Mutating a nanobody against a Bacteroidota amidase

Target, an N-acetylmuramoyl-L-alanine amidase from Bacteroidota, or possibly one domain of it: MKRVWWIVAALTALAIGGTMTTIKIDNIVASLPKGKGAYKRRTLSSITGIVVHHSAADSGTPTAIANYHISRGWPGIGYHFVISPDGTVNQTNDLESISYHVGYYNTTYVGICLIGHLSKHPPTPLQMDSLRGVIKHVKSTVGKELVVKGHRDLAATECPGNMMDLKKI

Starting nanobody: EVKLVESGGGLVQPGGSLRLSCAASGSISEFDNVGWYRQTPGKQRDLVADISRDGRTLYGDSVKGRFTISRDNTKNTVYLQMNSLKPEDTAVYYCYGYEFPGQNYWGQGTQVTVSS

Structure prediction before any mutation:
């Protein structure tokens, strides 16, 4: 049986006003700094949800986050996606990685981090567009509906900031 | 390595109370979150209660209003006051510590049995 590889970036359409755009996801997993060891693995079918985080800082990069997590002894960055204030989307782990971002729920949740202090201001409109696109992309890749939660729904934390309105996703 | 040790489990009648304690070998002030999960055979662990370094709390829906989590940093201990206990609360209760961004610590568990 032949399998056809689709090489196209995630085809998440954001069709408003009669035009469609494809969400661009820049997969940087291979280029990010790595620590010792590897994250444990899961099947895509074990994924049941998506959790939204903020970095709680208005600056930063996926590389800076990776270096910080590695300094804590981790295999690498803990999030699966990082969304910059300009809406740039970086994929930072394969979905099959049980990476560290939400404690006990790491085994079943995909982590999306917005760069920003979202207790002090809302996410940018570009970040919200990208967040919706990444959520659609993950649901499509896993092949089922997934719950979308904030970190504070799963642990006692202020993350992802009270100005990140999950209802607008 | 921080060790977490639970105590205070046991057998109690419906409507009764228990207080669980969790002693840490290291400082609980180093955790971003500490709390309690519970597990019945064949099921995954469910959140019971979680308390942050700054005192924010989160409770599981089935225990809200009946259970109270607290911490005493000077005694290096986390408490779970369990009131109005029901047969459905029967489980192994695990103390849990979380150090951001991904370090999890678990106790060995203590059995709570609510017998009608």
């Amino acid at each position: 049986m032949k399998r056809v590889w689709w090489i196209v970036a995630a085809l998440t359409a954001l069709a408003i006003g009669g035009t469609m755009t494809t969400i661009k996801i820049d997969n940087i997993v291979a280029s990010l700094p790595k620590g010792k060891g590897a994250y444990k693995r899961r099947t895509l079918s074990s994924i049941t949800g998506i959790v939204v985080h903020h970095s709680a800082a208005d600056s930063g990069t996926p590389t800076a986050i990776a270096n910080y997590h590695i300094s804590r002894g981790w295999p690498g960055i803990g999030y699966h996606f990082v969304i910059s204030p300009d809406g740039t989307v970086n994929q930072t782990n394969d979905l099959e990685s049980i990476s560290y971002h939400v404690g006990y729920y790491n085994t079943t949740y995909v982590g999306i981090c917005l760069i920003g202090h979202l207790s002090k201001h809302p996410p940018t409109p570009l970040q919200m567009d990208s967040l919706r696109g990444v959520i659609k992309h993950v649901k499509s890749t896993v092949g089922k509906e997934l719950v979308v939660k904030g970190h504070r729904d799963l642990a006692a934390t202020e993350c992802p900031g009270n100005m990140m309105d999950l209802k607008k996703i | 390595e921080v060790k977490l040790v639970e105590s205070g489990g046991g057998l109690v009648q419906p409507g009764g109370s228990l207080r669980l304690s969790c002693a840490a070998s290291g400082s609980i002030s180093e955790f971003d979150n500490v709390g309690w999960y519970r597990q019945t055979p064949g099921k995954q662990r469910d959140l019971v209660a979680d308390i942050s370094r700054d005192g924010r709390t989160l409770y599981g829906d089935s225990v809200k209003g009946r259970f109270t989590i607290s911490r005493d940093n000077t005694k290096n201990t986390v408490y779970l006051q369990m009131n109005s206990l029901k047969p459905e609360d029967t489980a192994v209760y695990y103390c849990y510590g979380y150090e951001f961004p991904g370090q999890n610590y678990w106790g060995q568990g203590t059995q709570v049995t609510v017998s009608s």

The site combines helices and loops, taking in target Arg72 and Trp74 and the target stretches Tyr100 to Asn106 and Arg152 to Glu158. The nanobody's CDR2 loop lies against the latter stretch, CDR3 reaches target Arg72, Trp74 and Gly103, and framework aromatics meet target Tyr104. Numbering runs sequentially along each chain, without an antibody scheme, and residues belong to the nanobody unless marked as the target's. All structures and effects on binding here are computed from a model of the interface, not measured.

1. Problem: With the starting nanobody as the reference, what does L58E in CDR2 do? Solution: It is a much poorer predicted binder. Leu58 rests against target Leu154, Ala155 and Ala156, whereas the variant cannot be placed reliably. A charged carboxylate probably suits this nonpolar patch badly.

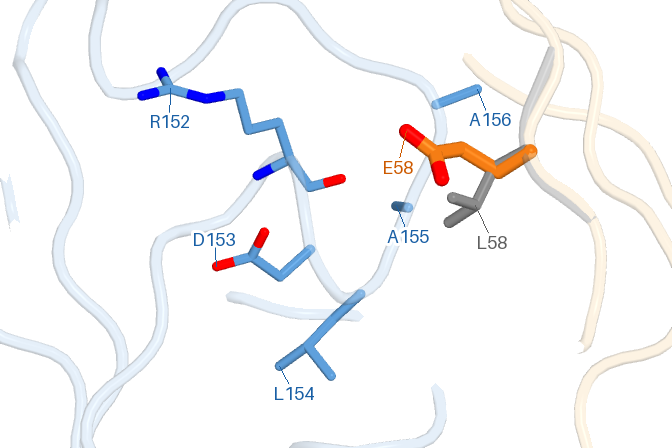
L58E laid onto the earlier pose near target Arg152 to Ala156, with the old side chain gray, the new one orange and target residues blue. Only one of the repeated predictions is pictured each time, with dashes for its possible hydrogen bonds; only those that persist from model to model count as bonds in the text.

2. Problem: How does N33H/L58P, spanning CDR1 and CDR2, fare? Solution: The predicted loss is large, and no dependable pose emerges. In the reference, Asn33 hydrogen-bonds to the backbone of target Ala156, which Leu58 also touches. Histidine may not reproduce that bond, and proline constrains the backbone while lacking leucine's reach. Either could be responsible.

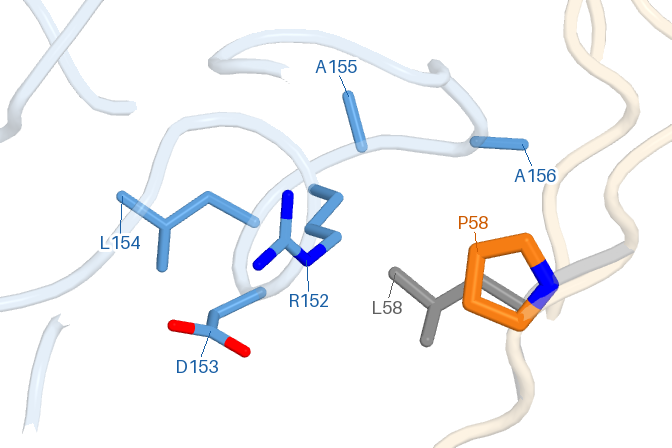
L58P laid onto the earlier pose, beside target Arg152 to Ala156.

3. Problem: What follows from P101F in CDR3? Solution: The variant is a better predicted binder and becomes the reference. Pro101 lay against target His69, Arg72 and Trp74, while Phe101 meets target His151. Elsewhere, Arg56 gains a salt bridge to target Glu158, and Asn104 a hydrogen bond to the backbone of target Gly103. Removing proline may let the loop settle differently.

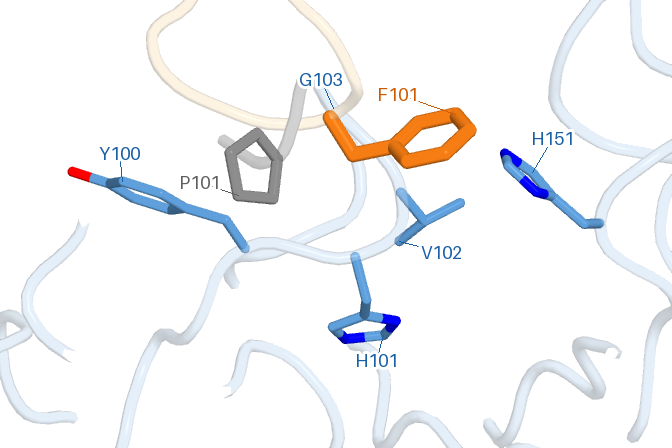
P101F near target Tyr100 to Gly103 and His151, with the old binder laid onto the new pose.

4. Problem: Does N33D/L58V help or hurt? Solution: It comes out far behind in the prediction, with its placement uncertain. Aspartate lacks the amide donor that Asn33 can offer the backbone of target Ala156, and valine may be too short to cover the patch under Leu58. Their effects cannot be separated here.

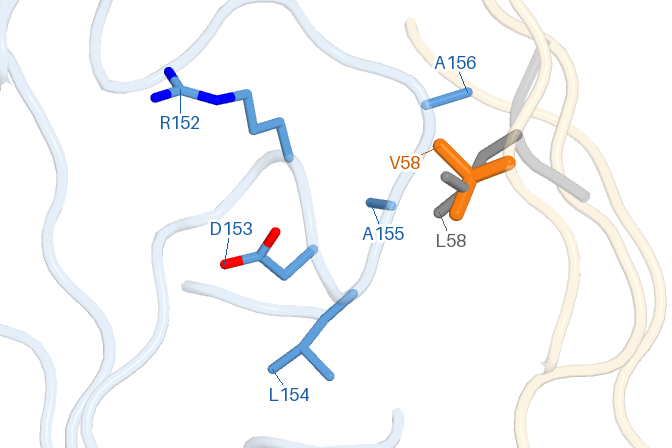
L58V beside target Arg152 to Ala156.

5. Problem: What happens when F101G removes a CDR3 side chain? Solution: The predicted effect is about neutral, and the reference keeps Phe101. Packing against target His151 gives way to hydrogen bonds from the glycine backbone to target Asn106 and the backbone of target His101, Val102 and Gly103. These bonds may compensate for the missing ring.

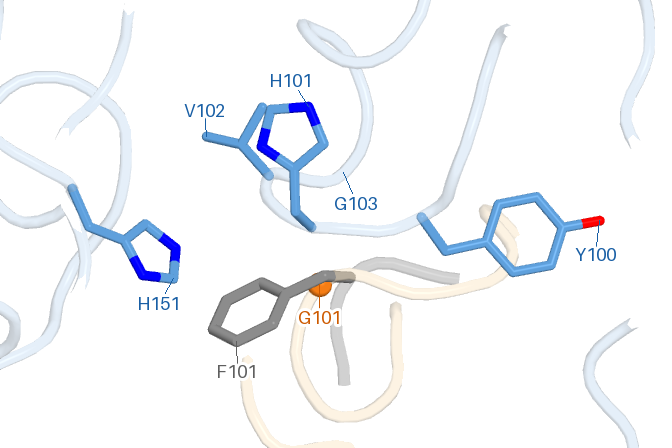
F101G with target Tyr100 to Gly103 and His151.

6. Problem: How does L58R/F101L compare with the reference? Solution: It is computed to be strongly unfavorable. The mutations replace Leu58 on the nonpolar patch and Phe101 against target His151, and no trustworthy pose results. Since position 101 tolerates even glycine, the long, charged arginine is the likelier cause, though it is not tested alone.

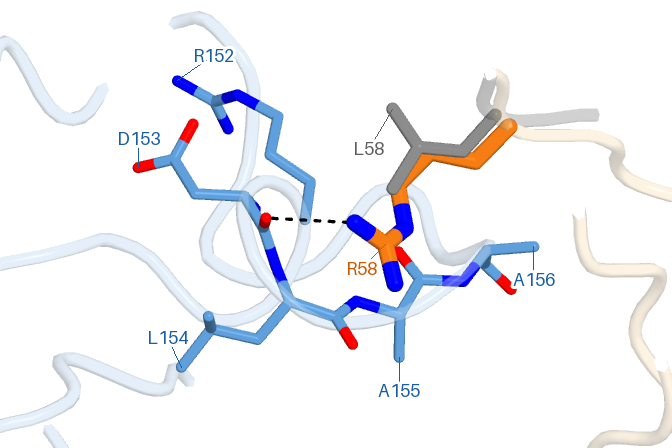
L58R next to target Arg152 to Ala156.

7. Problem: What is the effect of S52R/T57V, both in CDR2? Solution: The variant is a far poorer predicted binder. Ser52 sits against target Ala156, which Thr57 only grazes. Arginine may be too bulky for that spot, but the complex is too uncertain to show this, and valine could contribute.

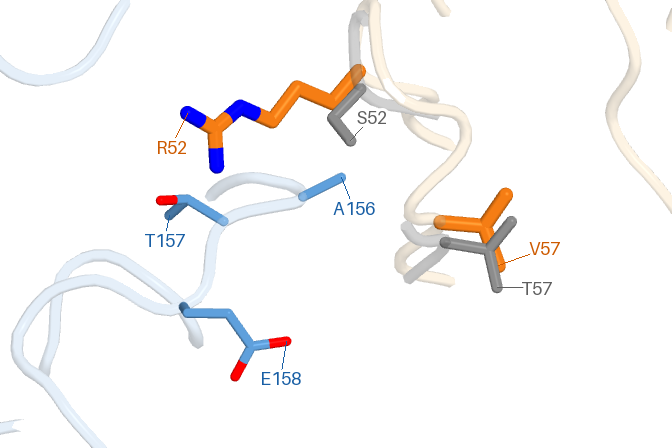
S52R/T57V with target Ala156, Thr157 and Glu158.

8. Problem: Where does D50L/F100L, placing leucines in CDR2 and CDR3, land? Solution: It comes out roughly level in the prediction and is not kept. Asp50 touched target Ala156 and hydrogen-bonded to its backbone, whereas Leu50 rests on target Ala155. Leu100 gives up phenylalanine's packing against target Arg72 and Trp74, and Arg56 loses its salt bridge. In possible compensation, Asn33 now packs against target Ala156, and the Phe101 backbone bonds to target Trp74.

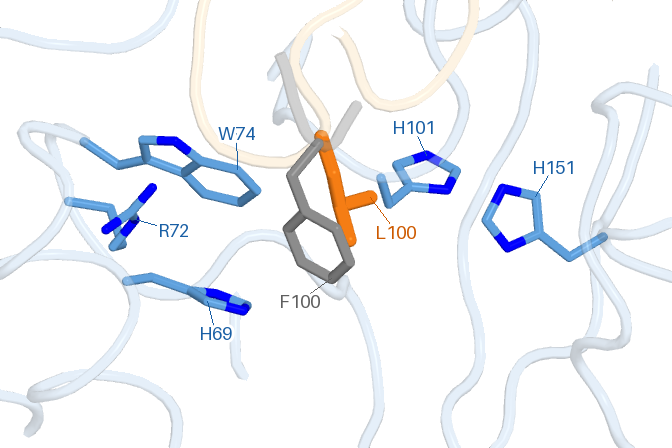
F100L among target His69, Arg72, Trp74, His101 and His151.

9. Problem: What does I51P do in CDR2? Solution: The predicted effect is strongly negative. Ile51 only brushes target Ala156, so lost contact hardly explains why the variant has no reliable pose. Proline lacks a backbone NH and may distort the strand that positions Asp50 and Ser52.

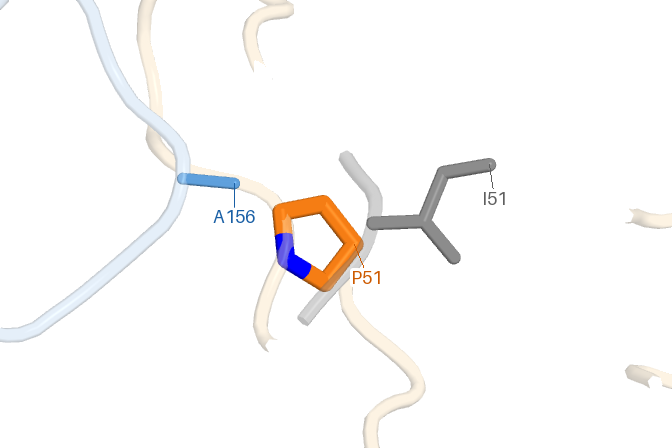
I51P laid onto the earlier pose, near target Ala156.

10. Problem: How does the CDR2 pair S52N/D54E fare? Solution: It brings a large predicted gain and becomes the reference. Asn52 keeps serine's contact with target Ala156 and adds a hydrogen bond to its backbone, although Asn104 loses its bond to target Gly103. Neither Asp54 nor Glu54 holds a lasting contact. The longer amide at 52 is thus a plausible explanation, but the pair shares the credit.

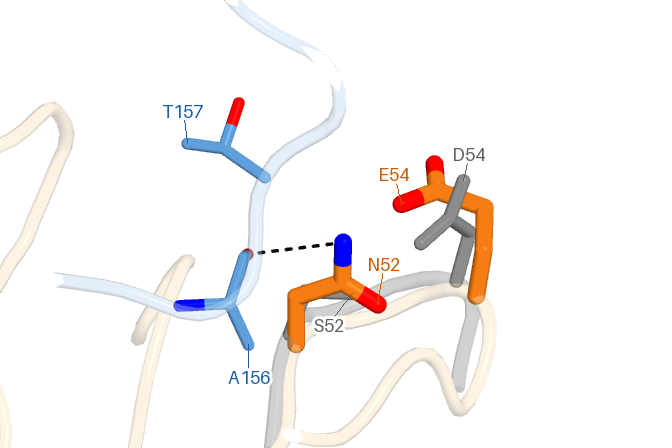
S52N/D54E with target Ala156 and Thr157.

11. Problem: What comes of D32E/Q103P, in CDR1 and CDR3? Solution: The variant is a poorer predicted binder. Asp32 lightly touched target Arg72, and Glu32 has no stable partner. Pro103 meets target Tyr100, where Gln103 made no persistent contact. A stiffer CDR3 or a displaced negative charge might outweigh the new packing.

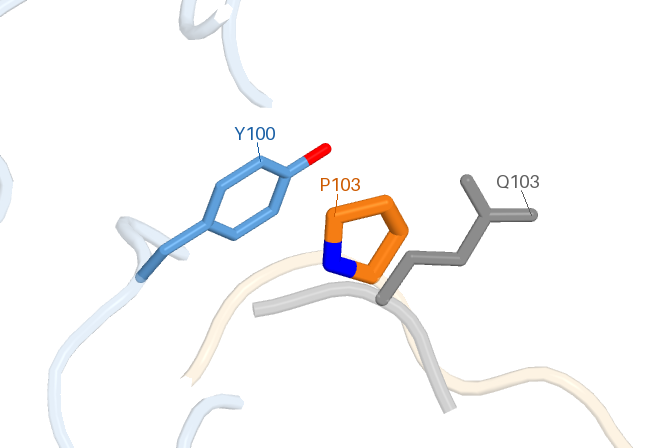
Q103P beside target Tyr100.

12. Problem: What if N52S/F101P restores two starting residues? Solution: The result is a large predicted loss. Ser52 still touches target Ala156 but lacks the hydrogen bond. In the current reference, Phe101 nestles against target His101, Val102, His151 and Thr157, and its backbone bonds to target Gly103 and Asn106. Pro101 trades this for packing against target Trp74. Tyr96 gains contact with target Tyr104, apparently too little to compensate.

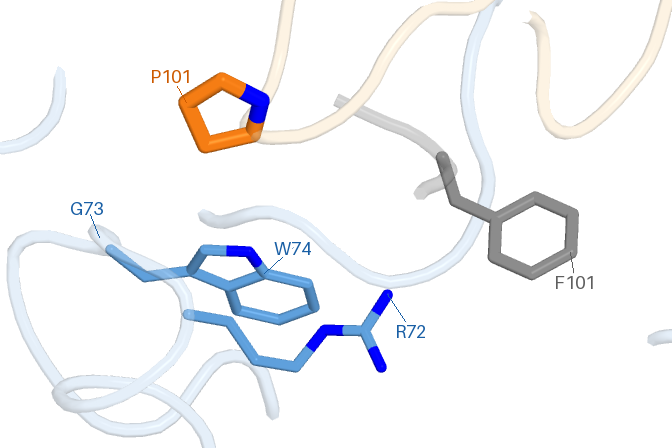
F101P near target Arg72, Gly73 and Trp74, with the old binder laid onto the new pose.

13. Problem: How does L58W/Y98W, with tryptophans in CDR2 and CDR3, compare? Solution: It falls far behind in the prediction and finds no convincing placement. Leu58 covers target Leu154 to Ala156, and Tyr98 lies against target Gly103. The larger rings may crowd either surface.

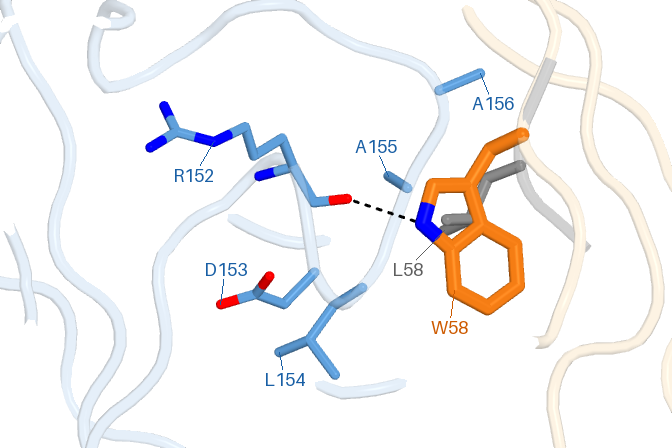
L58W alongside target Arg152 to Ala156.

14. Problem: What does a move to isoleucine, L58I/F101I, produce? Solution: It is computed to be highly unfavorable. Ile58 retains leucine's partners, but Ile101 loses phenylalanine's packing and backbone bonds and only skims target Arg72, Trp74 and Tyr100. Branching near the backbone might disturb either position, and the lost contacts alone do not establish the cause.

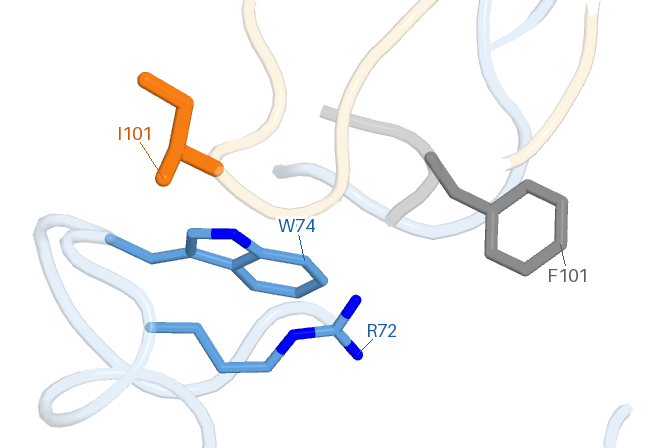
F101I near target Arg72 and Trp74, with the old binder laid onto the new pose.

15. Problem: Does E99Y/F101K in CDR3 help or hurt? Solution: It comes out far ahead in the prediction and becomes the reference. The mutated residues' own contacts do not explain this: position 99 has no steady partner before or after, and Lys101 exchanges phenylalanine's contacts for glancing ones with target Arg72, Trp74 and Tyr100. Elsewhere, Tyr96 packs against target Tyr104 and bonds to its backbone, and Tyr98 bonds to target Asn106, while Phe100 stops packing against target Arg72. The pair may reshape CDR3 to suit those tyrosines.

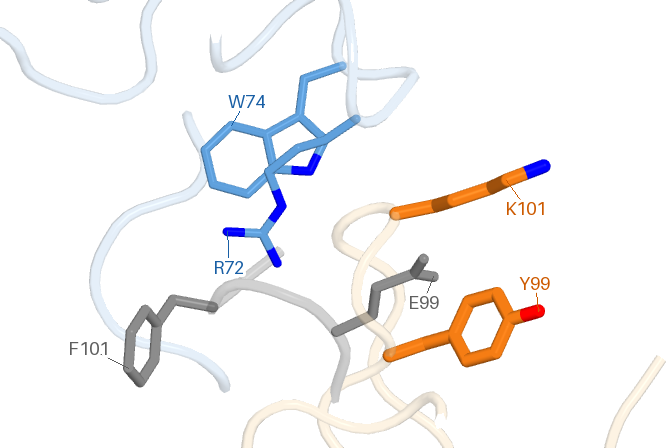
E99Y/F101K near target Arg72 and Trp74, with the old binder laid onto the new pose.

16. Problem: What happens with K101F alone? Solution: The predicted effect is strongly negative, so Lys101 stays. Phe101 merely grazes target Trp74 and Tyr100, Tyr96 loses its hold on target Tyr104, and Tyr98 its bond to target Asn106. This isolates lysine's importance when Tyr99 is present and suggests that it acts indirectly, through the loop's arrangement.

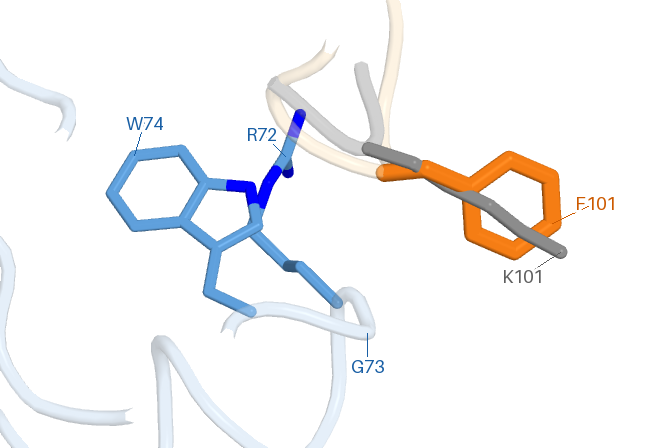
K101F with target Arg72, Gly73 and Trp74.

The best design overall carries S52N/D54E/E99Y/P101K. It is a far better predicted binder than the start, with a confidently modelled interface.

Final sequence: EVKLVESGGGLVQPGGSLRLSCAASGSISEFDNVGWYRQTPGKQRDLVADINREGRTLYGDSVKGRFTISRDNTKNTVYLQMNSLKPEDTAVYYCYGYYFKGQNYWGQGTQVTVSS

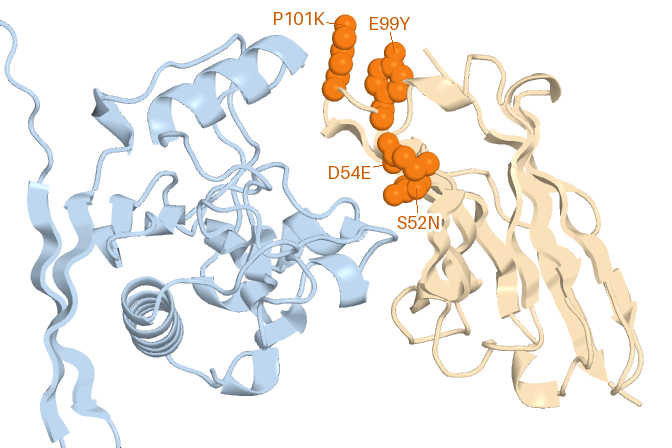
The whole final complex, with the target pale blue, the binder pale orange and the side chains that differ from the start as orange spheres.

The predictions favor a binder that surrounds target Ala156. Short polar side chains, Asn33, Asp50 and Asn52, hydrogen-bond to its backbone, although leucine at 50 is tolerated alongside F100L. Leu58 covers the adjoining nonpolar patch, and Arg56 lies along target Ala156 to Glu158.

Around target Tyr104, the modelled interface relies on aromatics: Tyr37, Tyr96 and Trp106 pack against it, while Tyr98 meets target Gly103 and Asn106. Asp32 forms a salt bridge with target Arg72, and the Phe100 backbone bonds to target Arg72 and Trp74. With Tyr99 present, lysine is favored over phenylalanine at 101 despite making little contact.

The predictions argue against replacing Leu58, since every variant that does so falls far behind, though only glutamate is tested alone. They also disfavor proline at 51 and, on the weaker evidence of paired mutations, replacing Asn33 or introducing arginine at 52, tryptophan at 98 or proline at 103.